# Reading an antibody interface one substitution at a time

The target is a DUF1272 domain-containing protein, a small cysteine-rich chain. The binder is an antibody Fv, made of a heavy-chain variable domain (VH) and a light-chain variable domain (VL). Every structure, contact and outcome below was computed, not measured, so whether any of these designs really binds is unknown.

Target sequence: MLQLRPNCECCDRDLPPEARDAMICTFECTFCADCSETRFKGACPNCGGELVRRPIRPADKLKKYPPSQDRIRKPHPECAAA

Starting design: VH: EVQLVQSGPELKKPGASVKVSCKASGYDFIAYDINWVRQAPGQGLEWMGWINTLNGKPTYADDFKGRFVFSLDTSVSTAYLQISSLKAEDTAVYYCERLSSSSNWGQGTLVTVSS VL: DIQVTQSPSSLSASVGDRVTITCITSTDIRHFLNWYQQKPGKVPKLLISGASRLQPGVPSRFSGSGSGTDFTLTISSLQPEDVATYYCLQDFSETFTFGQGTKVEIK

Predicted starting complex, target first:
Amino acid sequence: MLQLRPNCECCDRDLPPEARDAMICTFECTFCADCSETRFKGACPNCGGELVRRPIRPADKLKKYPPSQDRIRKPHPECAAA
Amino acid sequence: EVQLVQSGPELKKPGASVKVSCKASGYDFIAYDINWVRQAPGQGLEWMGWINTLNGKPTYADDFKGRFVFSLDTSVSTAYLQISSLKAEDTAVYYCERLSSSSNWGQGTLVTVSS
Amino acid sequence: DIQVTQSPSSLSASVGDRVTITCITSTDIRHFLNWYQQKPGKVPKLLISGASRLQPGVPSRFSGSGSGTDFTLTISSLQPEDVATYYCLQDFSETFTFGQGTKVEIK
């Protein structure tokens, strides 16, 4: 089941389940669209695969299938650069 | 329940090698990176580095570039720390930690290096 | 690697006292600083992430503040169970750095 991670792995910005600008790779690494475009140019820094917009889980499904509360931030070199 | 279980204590002579294991359970191993942290007796915590569990890429703090090697066996959800050419100053407890806001630590592995 | 200077190295205070521990970094790390507690003989425990985000289950007497280069952990009313060594950790750069630690004791 797709894990809805709570934050951008790069900049730590909140990405709630309804966010329209959360980007994911096939391994569910999660970034905001700004970091995906400006830092990684649409390629996941972990696997090298494409970053695509995360599907929005319907609100009525979130009660039984809640998002993850584990915040993950990885200090990729691209994230600290200006 | 997230658990990190480390291998048991090691007693070694200078010049030997040691390999500490950190077996993870209760979560998707490749979703979370593993930190390695050292604490010499009576001393503070030293961050040694981390390994990306998805791609296997290690990153080392400056003081740990050389004799210290991080590796993985994802088939058994296990991270490894290998220390070669052991010195007396390598005597410490070595911790693995799952890198996330929940911050889960292994119990630590005492490595003692004495002549 | 980014340098982190933690002060004081030790302190002794009475139950109920307000305790303040500081960390100063060699470069601007925004809010990417964490606080850990390590009780004697135990593994470290994360108290605060992102300079000020209190972890679940941590008593509300603990708080964190600061950004940039100056950071503070505050214990508003010291309790006997707070006897521990406290560490800050910067996780801004790809190589993290612990502060030297602050040993807190009850006098």

Residues are numbered sequentially along each chain as shown, not by an antibody numbering scheme.

The modelled antibody sat mainly on an extended stretch near the target's C-terminus, from Asp70 to Ala80, with further contacts around Asp12, Phe27 and Asn46. VH Leu54 and Ile30 covered target Phe27, while VH Arg98 paired with target Asp70. On the other side, VL Asp91 held target Arg73, VL Arg53 held target Asp12, and VL Phe92, Glu94 and Phe96 lay along the target's tail. The surface therefore mixes charged residues with small greasy patches.

Each candidate below was compared with the working design, meaning the best one so far. A substitution was carried forward only if it improved on that design. Before reading each outcome, try to guess it from the contacts.

## VH R98I

Arg98 sits in CDR-H3, the third heavy-chain loop, where it formed a salt bridge with target Asp70. The substitution put isoleucine there, swapping a positive charge for a greasy side chain.

Predicted affinity fell, and the starting design remained the working design. Ile98 made no lasting contact with the target. VH Ser101 picked up a hydrogen bond to Asp70, but that evidently did not make up the difference. The likely reason is charge: isoleucine cannot pair with an acid.

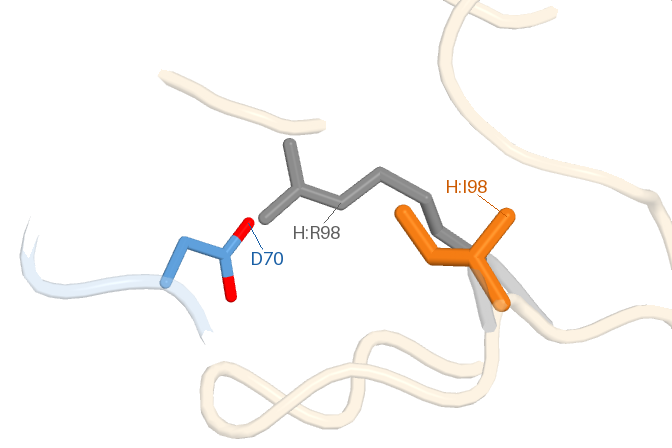
VH R98I beside target Asp70, with the old side chain in gray, the new one in orange and the target residue in blue. The close-ups each come from a single predicted structure, whose polar contacts are dashed; the text follows the consensus of the predictions, so the two can differ.

## VH D33Q

Asp33, in CDR-H1, packed against target Lys74 and formed a salt bridge with it. Glutamine is a little longer and still polar, but has no charge.

Predicted affinity held about level, so the substitution was not kept. Gln33 still packed on Lys74 without the salt bridge. Nearby, the backbone of VH Ala31 gained a hydrogen bond to Lys74, and VH Ser100 and Ser101 gained hydrogen bonds to Asp70. These gains may have offset the lost charge pair, which in any case does not look essential.

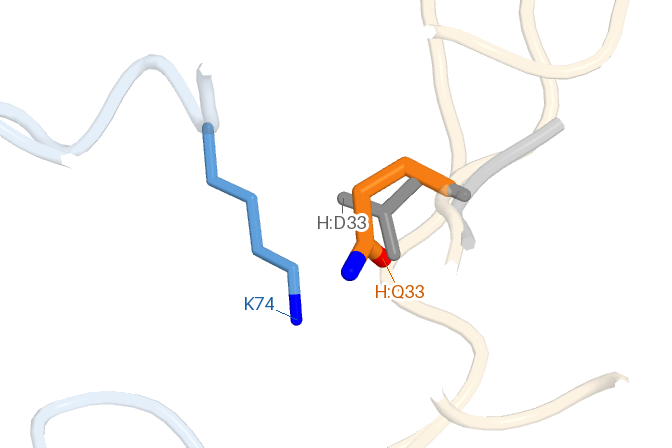
VH D33Q shown with target Lys74.

## VH S102R

Ser102, also in CDR-H3, made a hydrogen bond to target Asp70. Arginine brings a much longer side chain and a positive charge.

There was no clear change in predicted affinity, and the working design stood. Arg102 packed on Asp70 and formed a salt bridge with it in place of the serine's hydrogen bond. On paper that looks like an upgrade. One plausible reading is that Asp70, already paired with VH Arg98, had little to gain from a second positive partner.

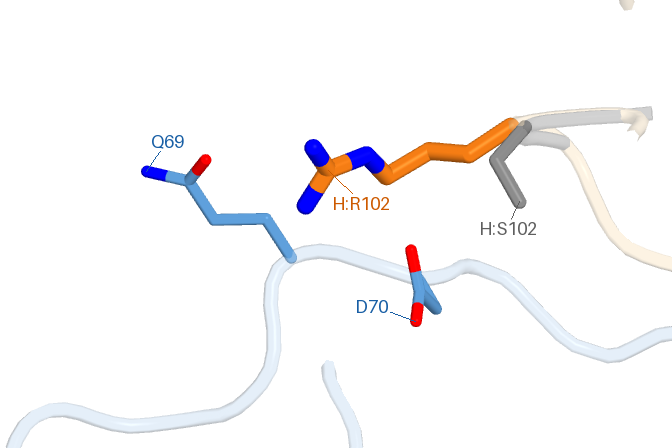
VH S102R shown with target Gln69 and Asp70.

## VH Y32H

Tyr32, in CDR-H1, hydrogen-bonded to target Asp70 and packed against both Asp70 and Ile72. Histidine is smaller, but it is also aromatic and able to hydrogen-bond.

This candidate came out level with the working design in predicted affinity and was not carried forward. His32 kept the hydrogen bond to Asp70 and the packing on Ile72, losing only the packing on Asp70. Since histidine shares tyrosine's mix of ring and polar group, it probably did much the same job.

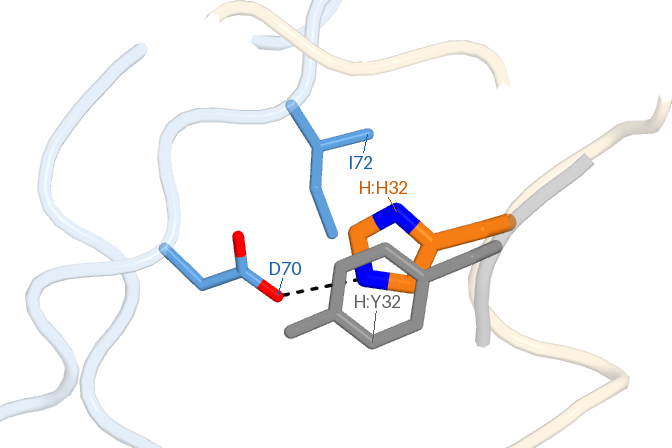
VH Y32H shown with target Asp70 and Ile72.

## VL R30G

Arg30 lies in CDR-L1, the first light-chain loop. In the starting model it only grazed target Cys79 and Ala80. Glycine removes the side chain altogether.

Predicted affinity barely moved, and arginine stayed. Gly30 had no lasting contact with the target. That fits the starting picture, in which the arginine contributed little that could be lost.

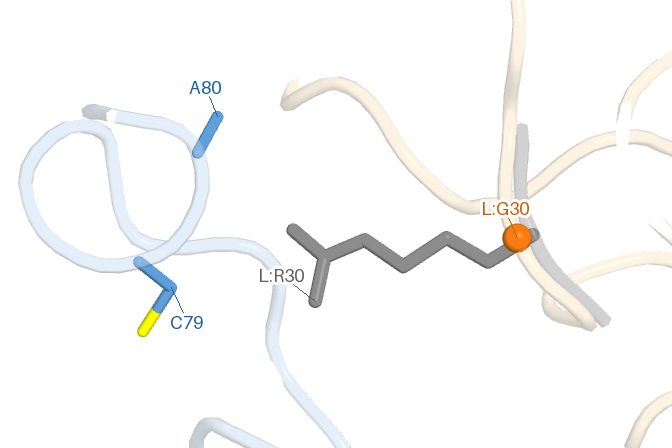
VL R30G shown with target Cys79 and Ala80.

## VH L54F

Leu54, in CDR-H2, packed into a patch formed by target Phe27, Asn46 and Cys47. Phenylalanine is also greasy, but larger, flat and aromatic.

Predicted affinity dropped sharply, so leucine remained. Phe54 still packed on the same target residues, though neighboring VH Ile30 lost its packing on Phe27. The extra bulk may have crowded Ile30 out, but the contacts alone do not account for so large a fall.

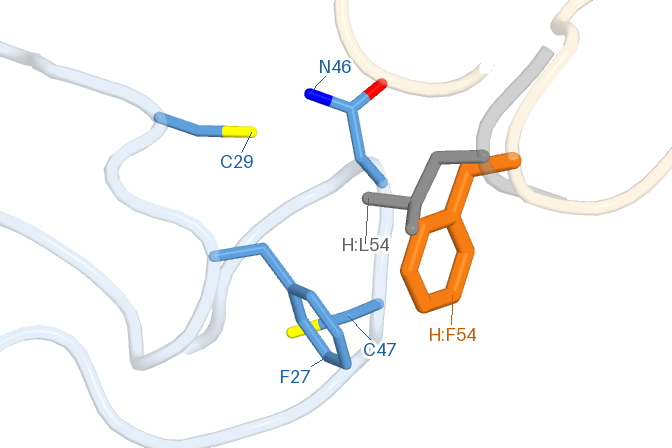
VH L54F shown with target Phe27, Cys29, Asn46 and Cys47.

## VL F32L

Phe32, in CDR-L1, packed against target Cys11, Asp12 and Arg73. Leucine keeps the greasy character but is smaller and has no ring.

Here predicted affinity rose, and F32L became part of the working design. Leu32 still packed on Asp12 and Arg73 but no longer on Cys11. The contact list, slightly shorter than before, does not explain the gain. A smaller side chain may simply fit better here, though that is a guess.

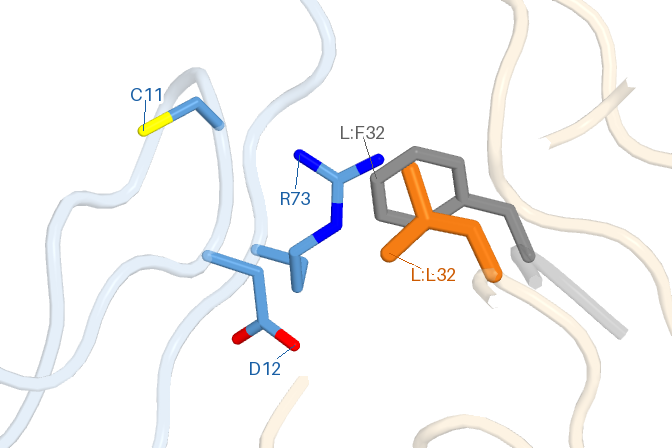
VL F32L shown with target Cys11, Asp12 and Arg73.

## VL F92T

With VL Leu32 now in place, attention moves to Phe92 in CDR-L3, which packed on target Ala80 near the end of the chain. Threonine is smaller and partly polar.

The predicted affinity of this candidate was far lower, and phenylalanine was retained. Thr92 made no lasting contact with the target. A small, partly polar side chain probably could not replace the broad greasy surface that phenylalanine offered to Ala80.

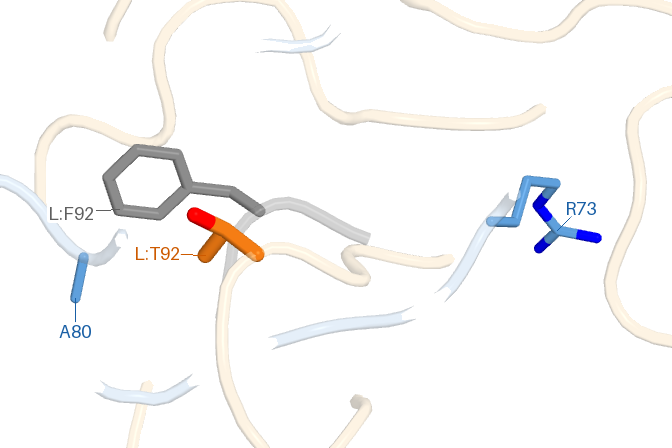
VL F92T shown with target Arg73 and Ala80.

## VH L54Y

This substitution returned to Leu54 and its patch of target Phe27, Asn46 and Cys47. Tyrosine is another large aromatic residue, this time with a polar hydroxyl group.

Predicted affinity again fell heavily, leaving leucine in the working design. Tyr54 packed on the same target residues as leucine had, so the listed contacts do not show what went wrong. Phenylalanine and tyrosine share size and a ring, which suggests that a bulky aromatic residue is poorly accommodated here.

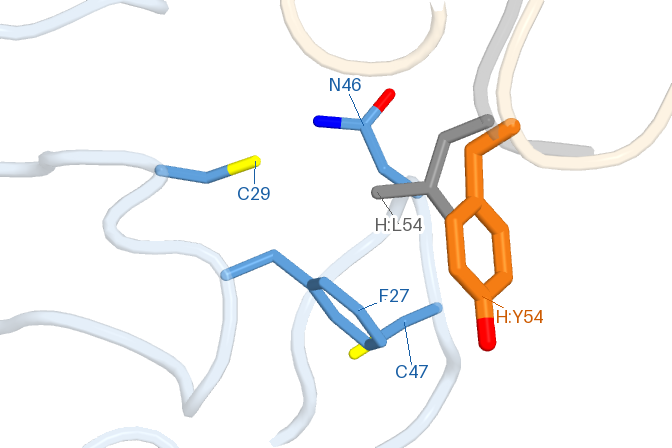
VH L54Y shown with target Phe27, Cys29, Asn46 and Cys47.

## VH S100K

Ser100, in CDR-H3, made a hydrogen bond to target Asp70 in the working design. Lysine is long and positively charged, so it could in principle pair with that acid.

It did pair, yet predicted affinity fell a long way and the serine was kept. Lys100 packed on Asp70 and formed a salt bridge with it, while VH Arg98 lost its own salt bridge to the same residue. The longer side chain probably displaced the arginine, so one charge pair replaced another.

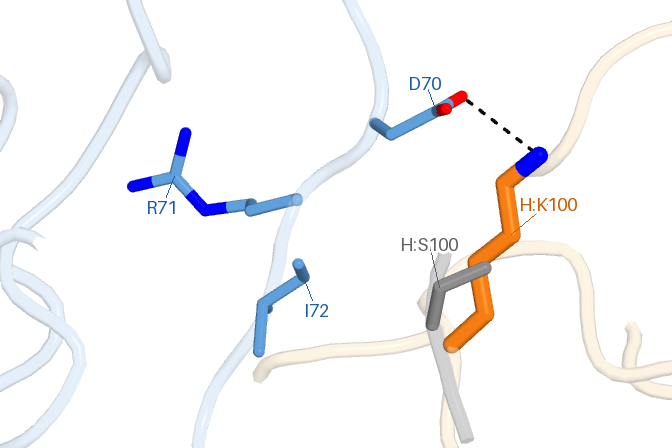
VH S100K shown with target Asp70, Arg71 and Ile72.

## VL S93N

Ser93 sits in CDR-L3 and only brushed against target Pro75. Asparagine is slightly larger and also polar.

Predicted affinity declined, and the working design was unchanged. Asn93 made slight contact with Pro75 and Ala80, gaining nothing substantial. Meanwhile, VL Leu32 lost its packing on Asp12. That loss may be part of the cost, but the contacts do not show how a change at position 93 caused it.

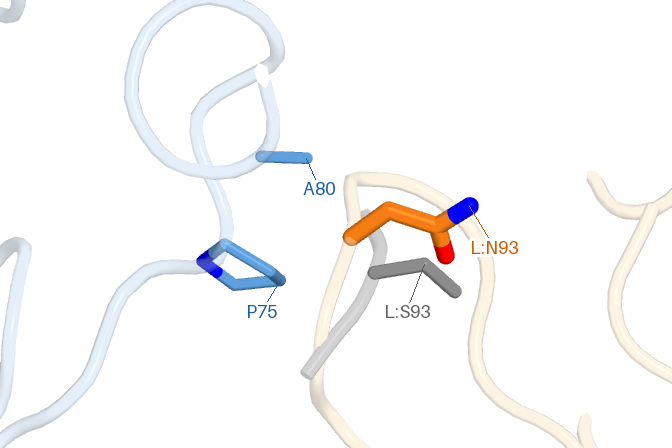
VL S93N shown with target Pro75 and Ala80.

## VH S100Q

Ser100 was tested again, with its hydrogen bond to target Asp70 once more at stake. Glutamine is long like lysine, but uncharged.

Predicted affinity went down, though less severely than with lysine, and serine stayed. Gln100 made only light contact with Asp70 and Arg71, without the hydrogen bond. As with lysine, the salt bridge between VH Arg98 and Asp70 disappeared. The shared feature is length, so a small residue at position 100 probably leaves Arg98 the room it needs.

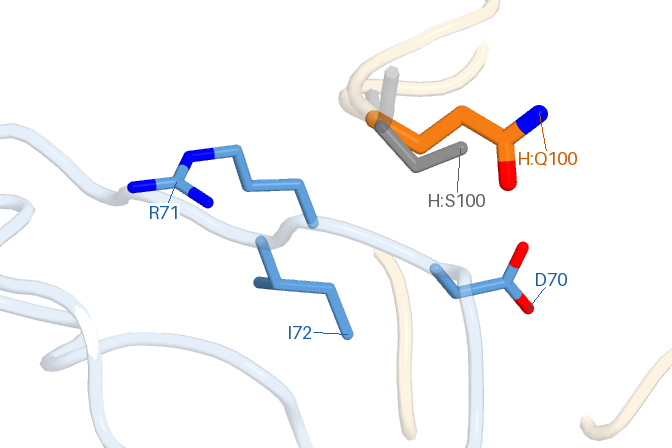
VH S100Q shown with target Asp70, Arg71 and Ile72.

## VL D91F

Asp91, in CDR-L3, held target Arg73 in two ways: a salt bridge from its side chain and a hydrogen bond from its backbone. Phenylalanine offers a large greasy ring and no charge.

A steep fall in predicted affinity followed, and aspartate was retained. Phe91 packed on Arg73 and kept the backbone hydrogen bond, and the backbone of VL Phe92 added another. However, the salt bridge was gone, and VL Arg30 now lay close to Arg73 with the same charge. Losing the negative charge is the likeliest cause.

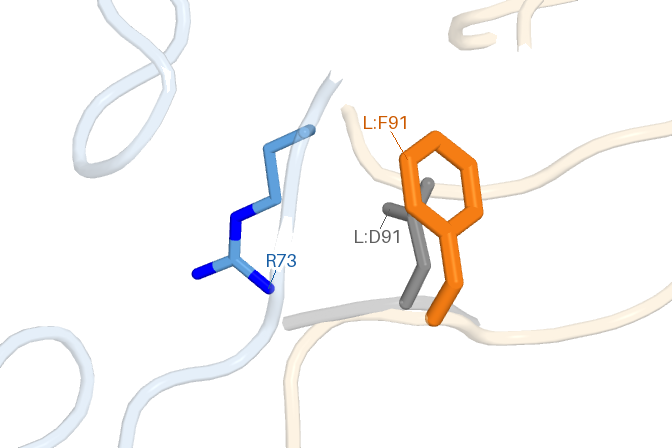
VL D91F shown with target Arg73.

## VL D91R

The same aspartate, with its salt bridge and backbone hydrogen bond to target Arg73, was next replaced by arginine. This reverses the charge at the position.

Predicted affinity again fell far, and the working design did not change. Arg91 kept the backbone hydrogen bond, and its side chain hydrogen-bonded to the backbone of Arg73. VL His31 gained packing on Asp12, and the backbone of VL Phe92 gained a hydrogen bond to Arg73. Against that, VH Arg98 lost its salt bridge to Asp70. Placing a positive charge beside a positive target residue is the simplest explanation.

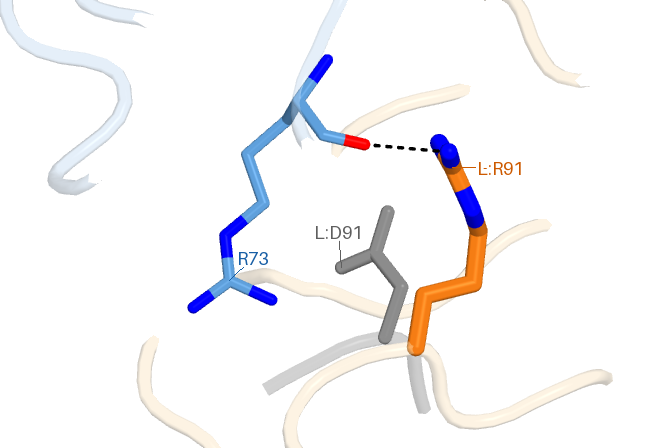
VL D91R shown with target Arg73.

## VL L32P

Leu32, the residue introduced earlier, packed on target Asp12 and Arg73. Proline is compact and stiffens the backbone.

Predicted affinity fell steeply, so leucine stayed. Pro32 made no lasting contact with the target. VL His31 lost its hydrogen bond to Asp12, and VL Asp91 lost its backbone hydrogen bond to Arg73. VH Tyr32 now bonded to the backbone of Asp70 instead of its side chain, while VH Glu97 and Leu99 gained contacts with Arg73. Proline's rigidity and smaller reach probably disturbed this loop.

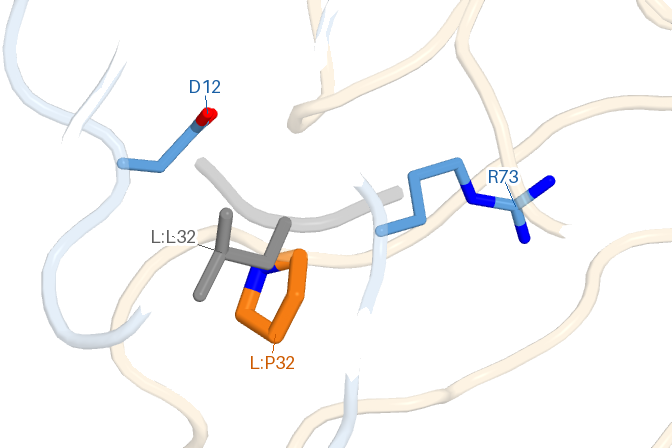
VL L32P shown with target Asp12 and Arg73.

## VL D91W

Tryptophan was the next residue placed at position 91, where aspartate held target Arg73 by salt bridge and backbone hydrogen bond. It is the largest of the aromatic side chains.

This candidate also lost predicted affinity, if less dramatically than the phenylalanine and arginine versions, and aspartate was kept. Trp91 packed on Asp12 and Arg73, but both of the original interactions with Arg73 were gone. Once more, added packing did not appear to replace the negative charge.

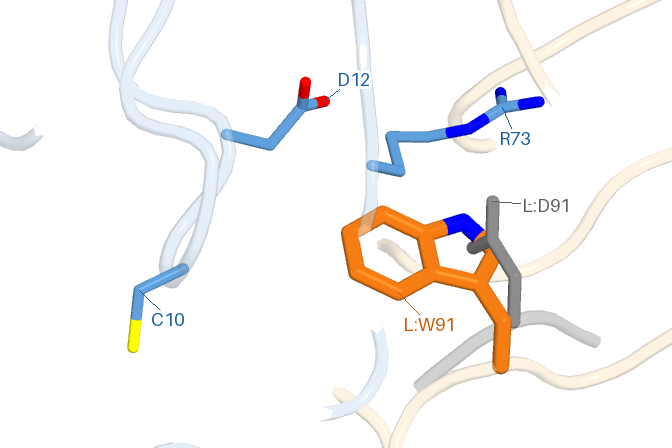
VL D91W shown with target Cys10, Asp12 and Arg73.

## VL L32V

Leu32, still packed on target Asp12 and Arg73, was replaced by valine. Valine is just as greasy in kind, only shorter.

The predicted loss of affinity was large, and leucine remained. Val32 made no lasting contact with the target, and VL His31 lost its hydrogen bond to Asp12. Valine probably falls short of the surface that leucine reaches.

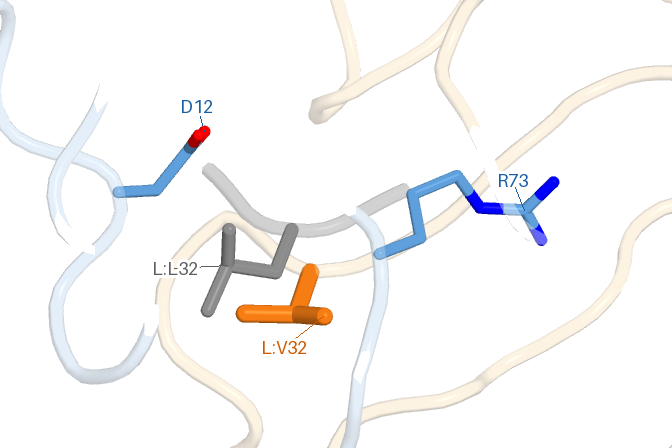
VL L32V shown with target Asp12 and Arg73.

## VH D33I

Asp33 still packed on target Lys74 and formed a salt bridge with it. Isoleucine gives up the charge entirely in favor of a greasy, branched side chain.

Predicted affinity rose, and D33I joined F32L in the working design. Ile33 packed on Lys74 without a salt bridge, and the backbone of VH Ala31 gained a hydrogen bond to the same lysine. The glutamine candidate had gained that bond too, so it is unlikely to explain the improvement alone. Isoleucine may pack better against the greasy part of lysine's long side chain.

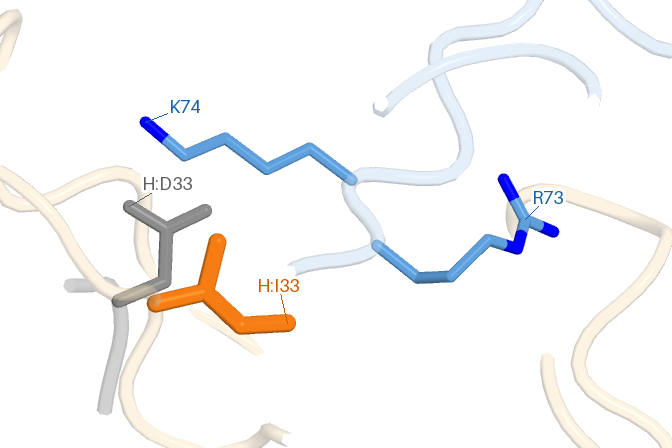
VH D33I shown with target Arg73 and Lys74.

## The final design

The best design overall carries two substitutions, VL F32L and VH D33I. Its predicted affinity is far higher than that of the starting design.

Final design: VH: EVQLVQSGPELKKPGASVKVSCKASGYDFIAYIINWVRQAPGQGLEWMGWINTLNGKPTYADDFKGRFVFSLDTSVSTAYLQISSLKAEDTAVYYCERLSSSSNWGQGTLVTVSS VL: DIQVTQSPSSLSASVGDRVTITCITSTDIRHLLNWYQQKPGKVPKLLISGASRLQPGVPSRFSGSGSGTDFTLTISSLQPEDVATYYCLQDFSETFTFGQGTKVEIK

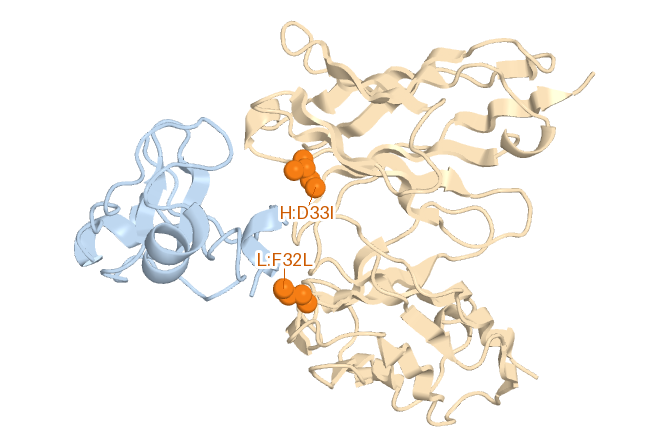
The whole final complex, with the target in pale blue, the binder in pale orange and the substituted side chains, VL Leu32 and VH Ile33, as orange spheres.

## What this target wants from a binder

The predictions favor matching charge at two target residues. Asp70 wants a positive partner, supplied by VH Arg98, with a small residue at VH position 100 so that the pairing survives. Adding more positive charge is no sure gain: arginine at VH 102 changed little, and lysine at VH 100 did harm. Arg73 wants a negative partner at VL 91, where aromatic and positive replacements all lost ground.

They also favor greasy side chains of the right size. Leucine suits VH 54, against target Phe27, Asn46 and Cys47, while larger aromatic residues are best avoided. Leucine also suits VL 32, where phenylalanine looked too large and valine and proline failed to make contact. Phenylalanine at VL 92 should stay large and greasy to cover Ala80.

Not every salt bridge deserves protection. At VH 33, facing Lys74, glutamine did about as well as aspartate, and isoleucine did better. Glutamine was tried before VL F32L was in place, however, so the two were not compared on the same background. VH 32 tolerated histidine for tyrosine, and VL 30 tolerated glycine in the starting design, though its arginine contacts Cys11 in the final model and was not retested there.

Other modelled contacts, such as VH Asn52 and Asn55 with Asn46 and VL Arg53 with Asp12, were never varied, so their importance remains open. The broader lesson is to judge a substitution by what it does to its neighbors as well as by the contact it makes itself.